# Molecular recognition between a minibinder and a DUF4402 protein

The target is a DUF4402 domain-containing protein from a Planctomycetaceae bacterium. Its binding site is a surface of strands and adjoining loops, where aromatic and aliphatic side chains lie among several arginines.

Target sequence: MTRLLHNIAGIAAALALLSTGTSALGQTGGDQQYVLRVPSSMSIEALRDDQLRNHPGTTGNITFTDSVWYAQTASNTGSTVRLTVQQPFQHETVSSSMRDVRLRTPRMFVTPGSGWKFDKFTDQTDYVGGDLSAEVQVSSRRAGRAIIFLEVTFLTGDPATLQGGDYTATVIGTISAN

Starting minibinder, 65 residues: MEENKVFVPKTDEDFKILFKIVDIVKKTGDEELIAQFKDLLLEMLKSAKDDDSPKAFQKAIARIQ

Predicted structure:
């Protein structure tokens, strides 16, 4: 199951159940929805919107502004968060045109005493070598919350081979109980 | 070569970053997320031992409301 859907907060299906009542000009009647929400025992979500950077055409790599992820767990044994790309940066229309992505978790702000730690704080794809995924991982020992910073870097390589248009990469956040 | 850091905010720079995140959270309008962040800030305030840190956390809490 893809984790992108969790991070996009695609609640666009906020269905208009609000208007199903019978009008005053027809048959009488109405309905009322009752929603009881039970909060998740753990969750992970991205707090910032999608990011866009223009490439200057030079040989340097491009580091996006840190994305910010919020994790919480009620588990007494803590949870593990993974932030994963399943593909490198890929051109929008020339799917064979790719560039590696590097992930880093430079910092976290955490609930005191929760035991959040970096398990794997950097990784990158190797498009030429056939390694198309990268993942960083953090975990807690106990219940608590974490603000997790993620640095995403586009590895330019040879700029002469960049194609005009957009290269995109998607980070999927997952959380699981320990 | 940057160091990886796991911490509770303590420095002026840390709190500057925290305030930016509070603004992001508040802007979502997501009542559940806002409540969770308020709880996180209260947890951090509860453990704060530096003279200036409690004031900064109290400002963050007031701001998210």
């Amino acid at each position: 199951m893809t984790r992108l859907l969790h991070n996009i907060a695609g609640i666009a299906a906020a269905l208009a159940l609000l208007s199903t009542g019978t009008s005053a000009l027809g048959q009488t009647g109405g309905d009322q929805q009752y929603v009881l929400r039970v909060p998740s025992s753990m969750s992970i979500e991205a707090l910032r919107d999608d990011q866009l950077r223009n490439h200057p055409g030079t040989t340097g790599n491009i580091t996006f502004t840190d994305s910010v992820w919020y994790a919480q767990t009620a588990s007494n044994t803590g949870s593990t968060v993974r932030l994963t790309v399943q593909q490198p940066f890929q051109h929008e229309t020339v799917s064979s045109s790719m560039r590696d992505v590097r992930l880093r978790t430079p910092r976290m702000f955490v609930t005191p005493g929760s035991g959040w730690k970096f398990d794997k704080f950097t990784d990158q794809t190797d498009y030429v070598g056939g390694d198309l995924s990268a993942e960083v991982q953090v975990s807690s020992r106990r219940a608590g919350r974490a603000i997790i910073f993620l640095e995403v870097t586009f590895l330019t390589g040879d700029p002469a081979t960049l194609q005009g248009g957009d290269y995109t990469a998607t980070v999927i956040g997952t959380i699981s109980a320990n | 070569m940057e160091e990886n850091k796991v911490f509770v905010p303590k420095t002026d720079e840390d709190f500057k970053i925290l305030f930016k995140i509070v603004d992001i959270v508040k802007k979502t309008g997501d009542e559940e997320l806002i409540a969770q962040f308020k709880d996180l800030l209260l947890e951090m305030l509860k453990s704060a031992k530096d003279d200036d840190s409690p004031k900064a956390f109290q400002k963050a809490i007031a701001r998210i409301q």

The binder's strand pairs with the target's backbone at Pro106, Met108 and Val110. Its first helix covers the target's Phe109, Ile147 and Phe149, while its second meets Tyr70, Thr111 and Arg145. Every structure and change in binding described here is computed, not measured.

## Trial 1: N4K and L40K

What these replacements do to predicted binding is weaken it greatly. The binder's loop residue Asn4 hydrogen-bonds to the backbone of target Thr105 and rests on Phe118 and Phe121. Its Leu40, in the second helix, lies against target Thr111, Arg145 and Ile147. The variant has no reliable pose. Lysine may be ill suited to these nonpolar partners and the nearby arginine, but the two effects cannot be separated.

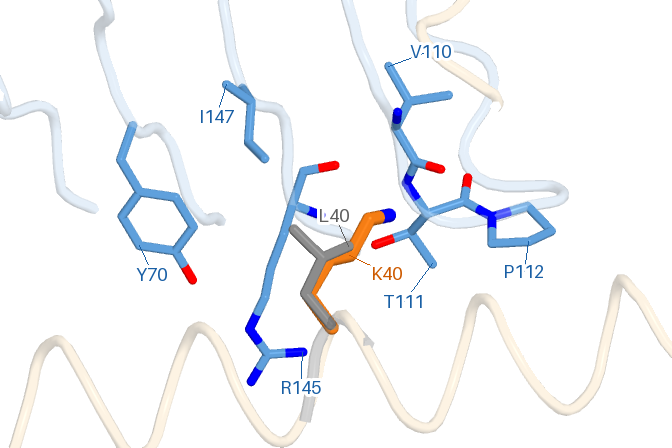
L40K, overlaid on the earlier pose, with the old side chain gray, the new one orange, and target residues including Thr111, Arg145 and Ile147 blue. In every panel, a dashed line is a polar contact in that particular model; the text counts only contacts that most of the models share.

## Trial 2: V8P and L33M

With this pair, the modelled association seems to deteriorate. In the starting design, loop residue Val8 touches target Pro112, and second-helix Leu33 meets target Glu45, Leu47 and Tyr70. The new contacts are uncertain. Proline could constrain the backbone just after the strand, or methionine could fit less well than leucine.

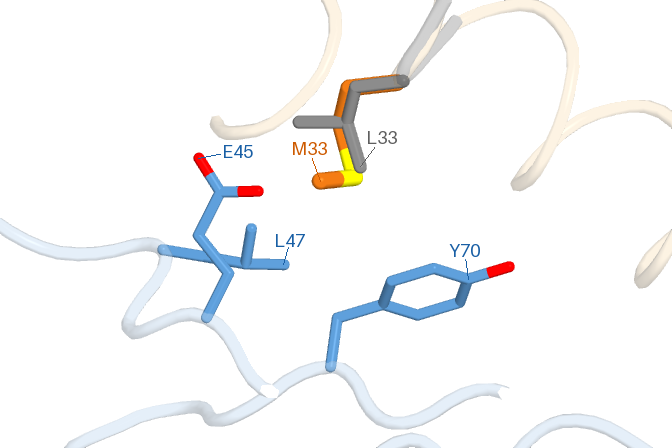
L33M beside target Glu45, Leu47 and Tyr70.

## Trial 3: D14F

D14F is predicted to be a major setback. The binder's Asp14, in the first helix, only grazes target Arg107 and Phe109, and the variant cannot be placed with confidence. Such sparse contacts do not explain the loss, although a negative charge near the arginine may be useful.

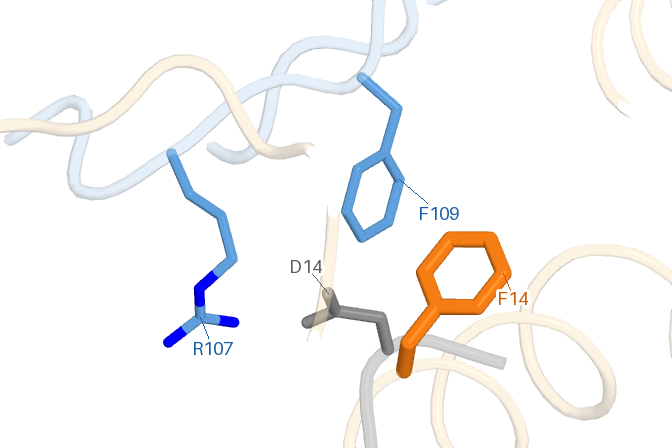
D14F with target Arg107 and Phe109.

## Trial 4: P9E and I21T

The expected effect of these replacements is to weaken binding. The binder's loop residue Pro9 rests on target Phe109, while its first-helix Ile21 sits among target Val68, Phe109, Ile147 and Phe149. No dependable pose emerges. Both replacements bring polar groups to a hydrophobic patch, where shedding water would probably go uncompensated.

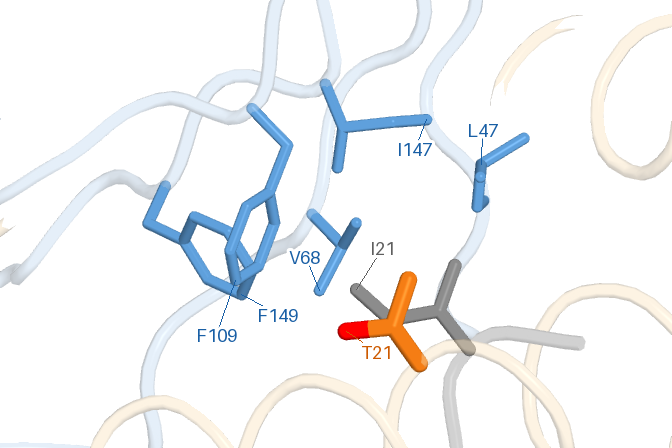
I21T among target Val68, Phe109, Ile147 and Phe149.

## Trial 5: N4A

With N4A, the computed association appears to worsen. Alanine lacks the amide of the binder's Asn4, which bonds to target Thr105, and offers less surface to target Phe118 and Phe121. Poorer coverage of those rings is a plausible cause, though the variant's placement is too uncertain to confirm it.

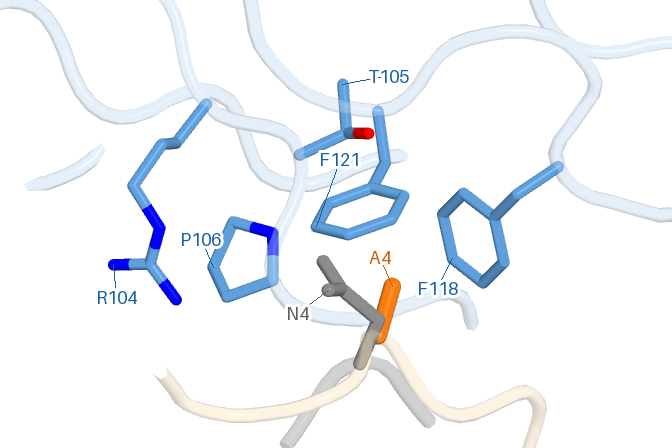
N4A near target Thr105, Phe118 and Phe121.

## Trial 6: Q36D and F37G

This pair is likely a setback for predicted binding. On the binder's second helix, Gln36 hydrogen-bonds with target Tyr70 and Arg145, and Phe37 lies against target Tyr70 and Ile147. The variant yields no trustworthy arrangement. Glycine removes an aromatic ring and tends to destabilize helices, which could account for the loss, but its effect is not isolated.

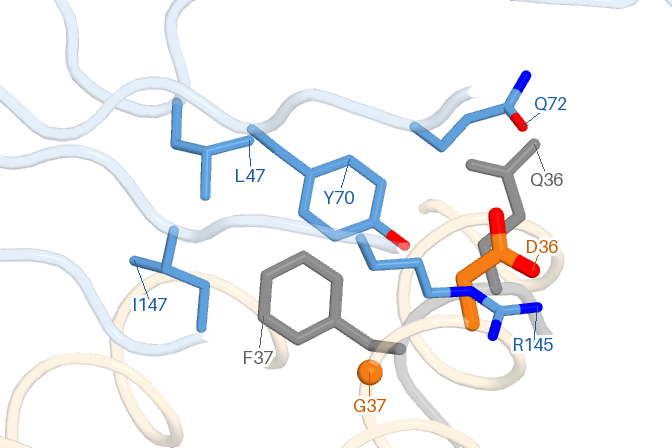
Q36D and F37G with target Tyr70, Arg145 and Ile147.

## Trial 7: I24L and L40S

What these replacements do to modelled binding is weaken it sharply. The binder's first-helix Ile24 contacts target Leu47 and Arg48, and leucine keeps its nonpolar character while changing its shape. Serine gives up most of the surface that binder Leu40 presents to target Thr111, Arg145 and Ile147. That seems the likelier cause, although no reliable pose is available to show it.

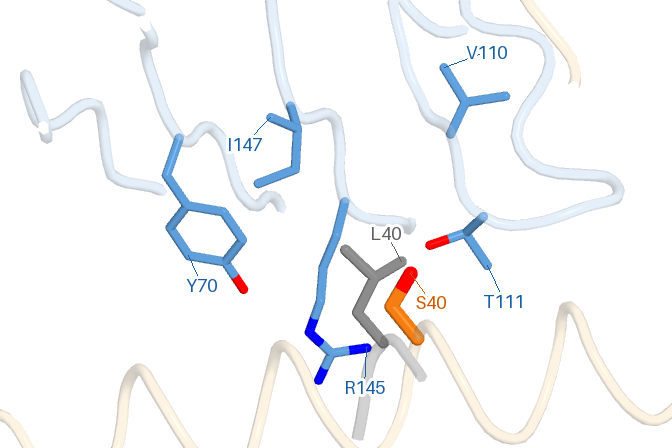
L40S facing target Thr111, Arg145 and Ile147.

## Trial 8: L40M

With L40M, the predicted association seems to improve, and this variant succeeds the start as the best design so far. The binder's Met40 keeps leucine's contacts with target Arg145 and Ile147 but leaves Thr111. Elsewhere, binder Val6, Asp14 and Val25 gain contacts with target Trp116, Phe109 and Leu47, respectively. Losses include the bonds from binder Gln36 and Asp39 to target Arg145. A flexible nonpolar side chain may let the whole interface settle more favorably.

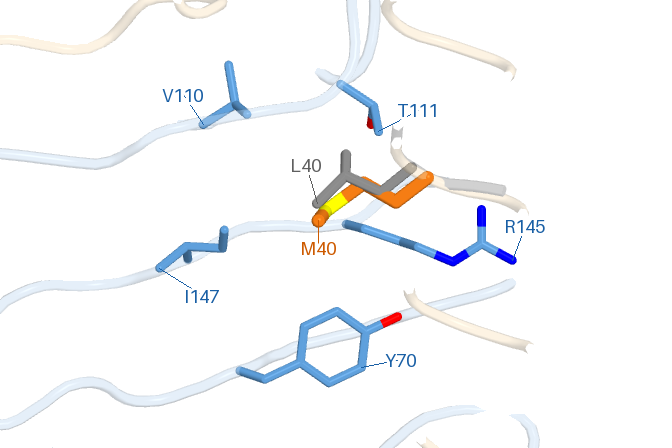
L40M with target Tyr70, Thr111, Arg145 and Ile147.

## Trial 9: M44T

M44T, added to the L40M design, is expected to be a severe setback. The binder's Met44 extends from the second helix to target Val110, whereas the threonine variant has no well-defined pose. Shorter and branched near the backbone, threonine may fail to span the gap and also suits a helix less well.

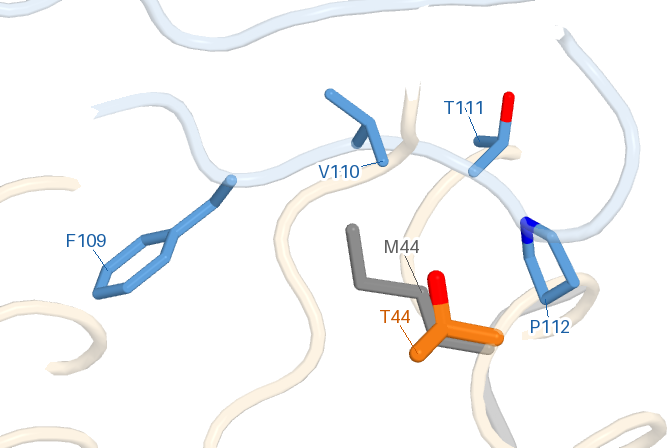
M44T, overlaid on the earlier pose, with target Phe109, Val110, Thr111 and Pro112.

## Trial 10: I24K and F37L

The computed effect of this pair is to weaken binding. The binder's Lys24 trades isoleucine's packing against target Leu47 and Arg48 for a salt bridge with Asp49. Its Leu37 scarcely reaches target Tyr70 and Ile147, which phenylalanine covers along with Leu47. The new ion pair apparently does not repay the packing lost across the two positions.

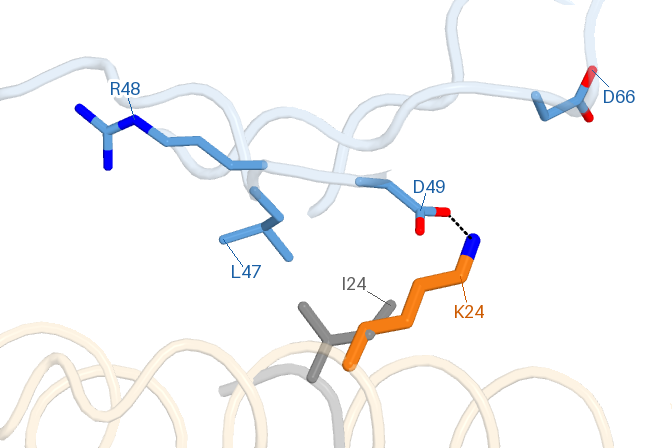
I24K near target Leu47, Arg48 and Asp49.

## Trial 11: N4P and D39E

With these replacements, the modelled association seems to improve, and both join L40M in the best design so far. The binder's Pro4 loses the hydrogen bond to target Thr105 but stays against Pro106, Phe118 and Phe121, so that bond appears dispensable here. On the binder's second helix, Glu39 forms a salt bridge with target Arg145, which the shorter aspartate only brushes. Binder Met1 also gains contact with target Thr122, while binder Val6 leaves target Trp116. A stiffer loop, the longer acid, or both could be responsible.

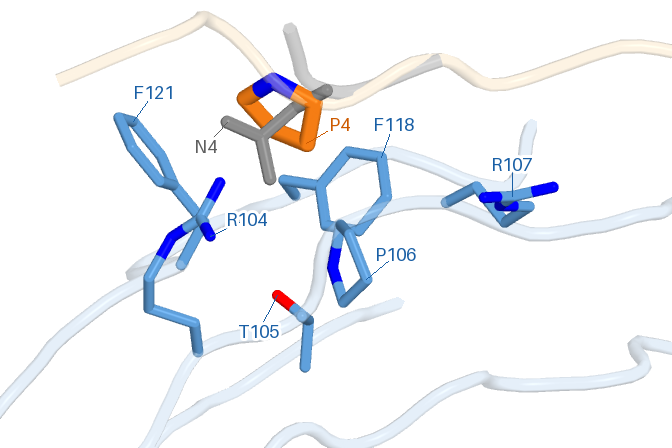
N4P with target Thr105, Pro106, Phe118 and Phe121.

## Trial 12: L33I and M40F

This pair is likely a large setback for predicted binding. The binder's Ile33 touches target Glu45 in place of Leu47 and Tyr70. Its Phe40 keeps methionine's partners and adds target Tyr70, Val110 and Thr111, while the hydrogen bond between binder Gln36 and target Tyr70 gives way to one involving the backbone. Wider contact need not mean better fit: the ring may crowd the site, or the packing lost at binder position 33 may dominate.

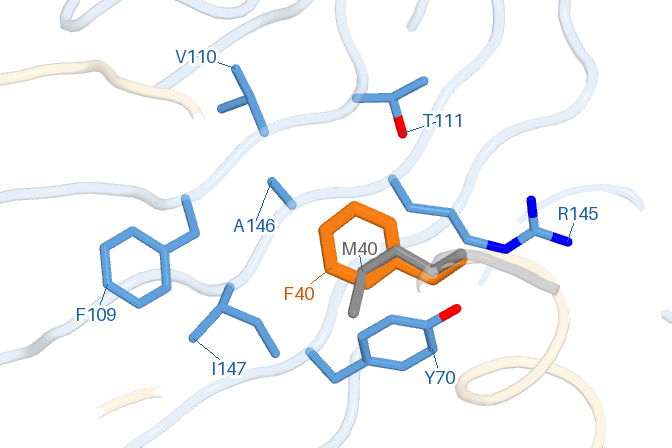
M40F among target Tyr70, Val110, Thr111, Arg145 and Ile147.

## Trial 13: I17V and Q36F

What these replacements do to computed binding is weaken it substantially. On the binder's first helix, Val17 retains target Phe149 but loses Phe109. The binder's Phe36 spreads over target Tyr70, Thr111, Arg145 and Ile147 without glutamine's hydrogen bond to Tyr70. The pose shifts, breaking the backbone bond between binder Phe7 and target Val110 and separating binder Val6 and Val8 from target Phe118 and Pro112. The new packing seems to come at the strand's expense, though neither replacement alone can be blamed.

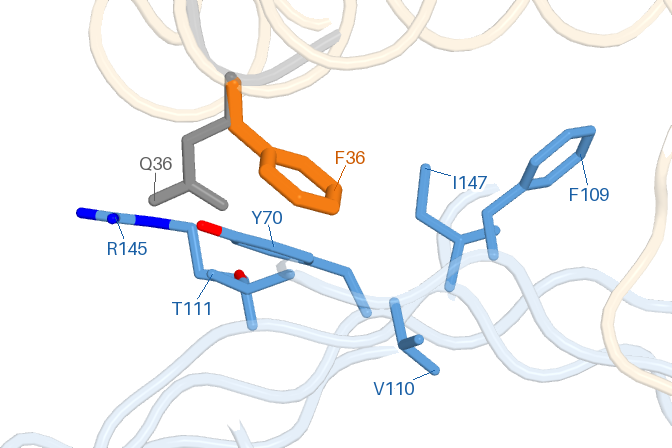
Q36F, with the old binder overlaid on the new pose, near target Tyr70, Thr111, Arg145 and Ile147.

## Trial 14: I17K

With I17K, the predicted association seems to deteriorate. The binder's Ile17 touches both Phe109 and Phe149 of the target, whereas lysine keeps only Phe109. New contacts from binder Phe7 to target Arg107 and from binder Leu18 to target Phe109 do not compensate. Valine also loses one ring, suggesting that this position needs a nonpolar side chain large enough to bridge both.

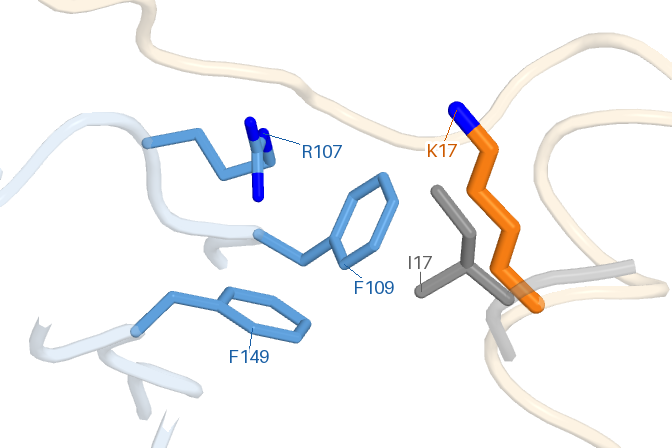
I17K beside target Arg107, Phe109 and Phe149.

## Trial 15: P9V and E43T

These replacements are predicted to be a serious setback. The binder's Pro9 lies on target Phe109, and its second-helix Glu43 touches target Thr111 and forms a salt bridge with Arg145. The variant's pose is unresolved. Threonine cannot supply that ion pair, and valine may loosen the loop, so either could contribute.

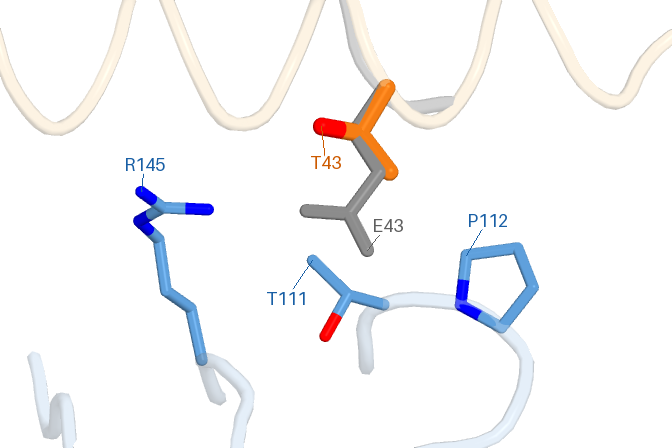
E43T with target Thr111, Pro112 and Arg145.

## Trial 16: F7S and Q36D

What this pair does to predicted binding is strengthen it greatly, and both replacements are kept. In the binder's strand, Ser7 gives up phenylalanine's contact with target Phe109 but preserves the backbone bonds to Met108 and Val110. The binder's Asp36 keeps glutamine's packing and hydrogen bond with target Tyr70, adds a backbone bond to it, and forms a salt bridge with target Arg145 as binder Glu39 loses its own.

Binder Asp14 and Glu32 also gain salt bridges with target Arg107 and Arg37, respectively. Better charge pairing may explain the gain, although neither replacement is tested alone. The contrast with trial 6 suggests that the value of Q36D depends on its company, perhaps on keeping binder Phe37.

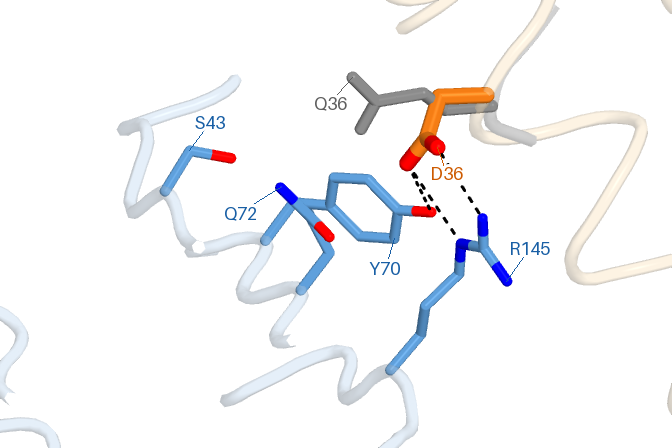
Q36D with target Ser43, Tyr70, Gln72 and Arg145.

## The resulting design

The best design overall carries N4P, F7S, Q36D, D39E and L40M. It is predicted to bind far better than the start, with a confidently modelled interface.

Final sequence: MEEPKVSVPKTDEDFKILFKIVDIVKKTGDEELIADFKEMLLEMLKSAKDDDSPKAFQKAIARIQ

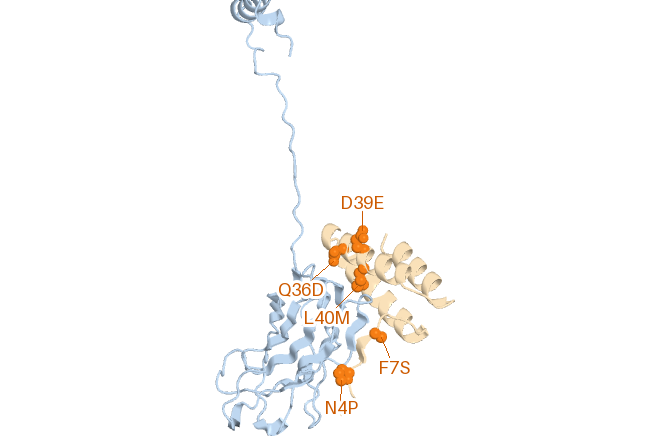
The final complex, with the target pale blue, the binder pale orange, and side chains that differ from the start as orange spheres.

## What this target wants from a binder

The predictions favor a short strand whose positions 5 and 7 pair with the target's backbone at Pro106, Met108 and Val110, with no aromatic side chain required at 7. Flanking prolines at binder positions 4 and 9 suit the target's phenylalanines.

They also favor a fitted hydrophobic face. Binder Ile17 and Ile21 cover the patch around target Phe149, binder Ile24 and Leu33 meet target Leu47, and binder Phe37 lies on target Tyr70 and Ile147. Flexible methionines suit binder positions 40 and 44. Around this face, acids at binder positions 14, 32, 36 and 43 complement the target's arginines, with Asp36 also hydrogen-bonding to target Tyr70.

The predictions disfavor alanine at binder position 4, phenylalanine at 14, lysine at 17 and threonine at 44. Paired replacements argue, less conclusively, against polar residues at 21 or 40, a smaller side chain at 37, loss of the acid at 43, and bulky rings at 36 or 40.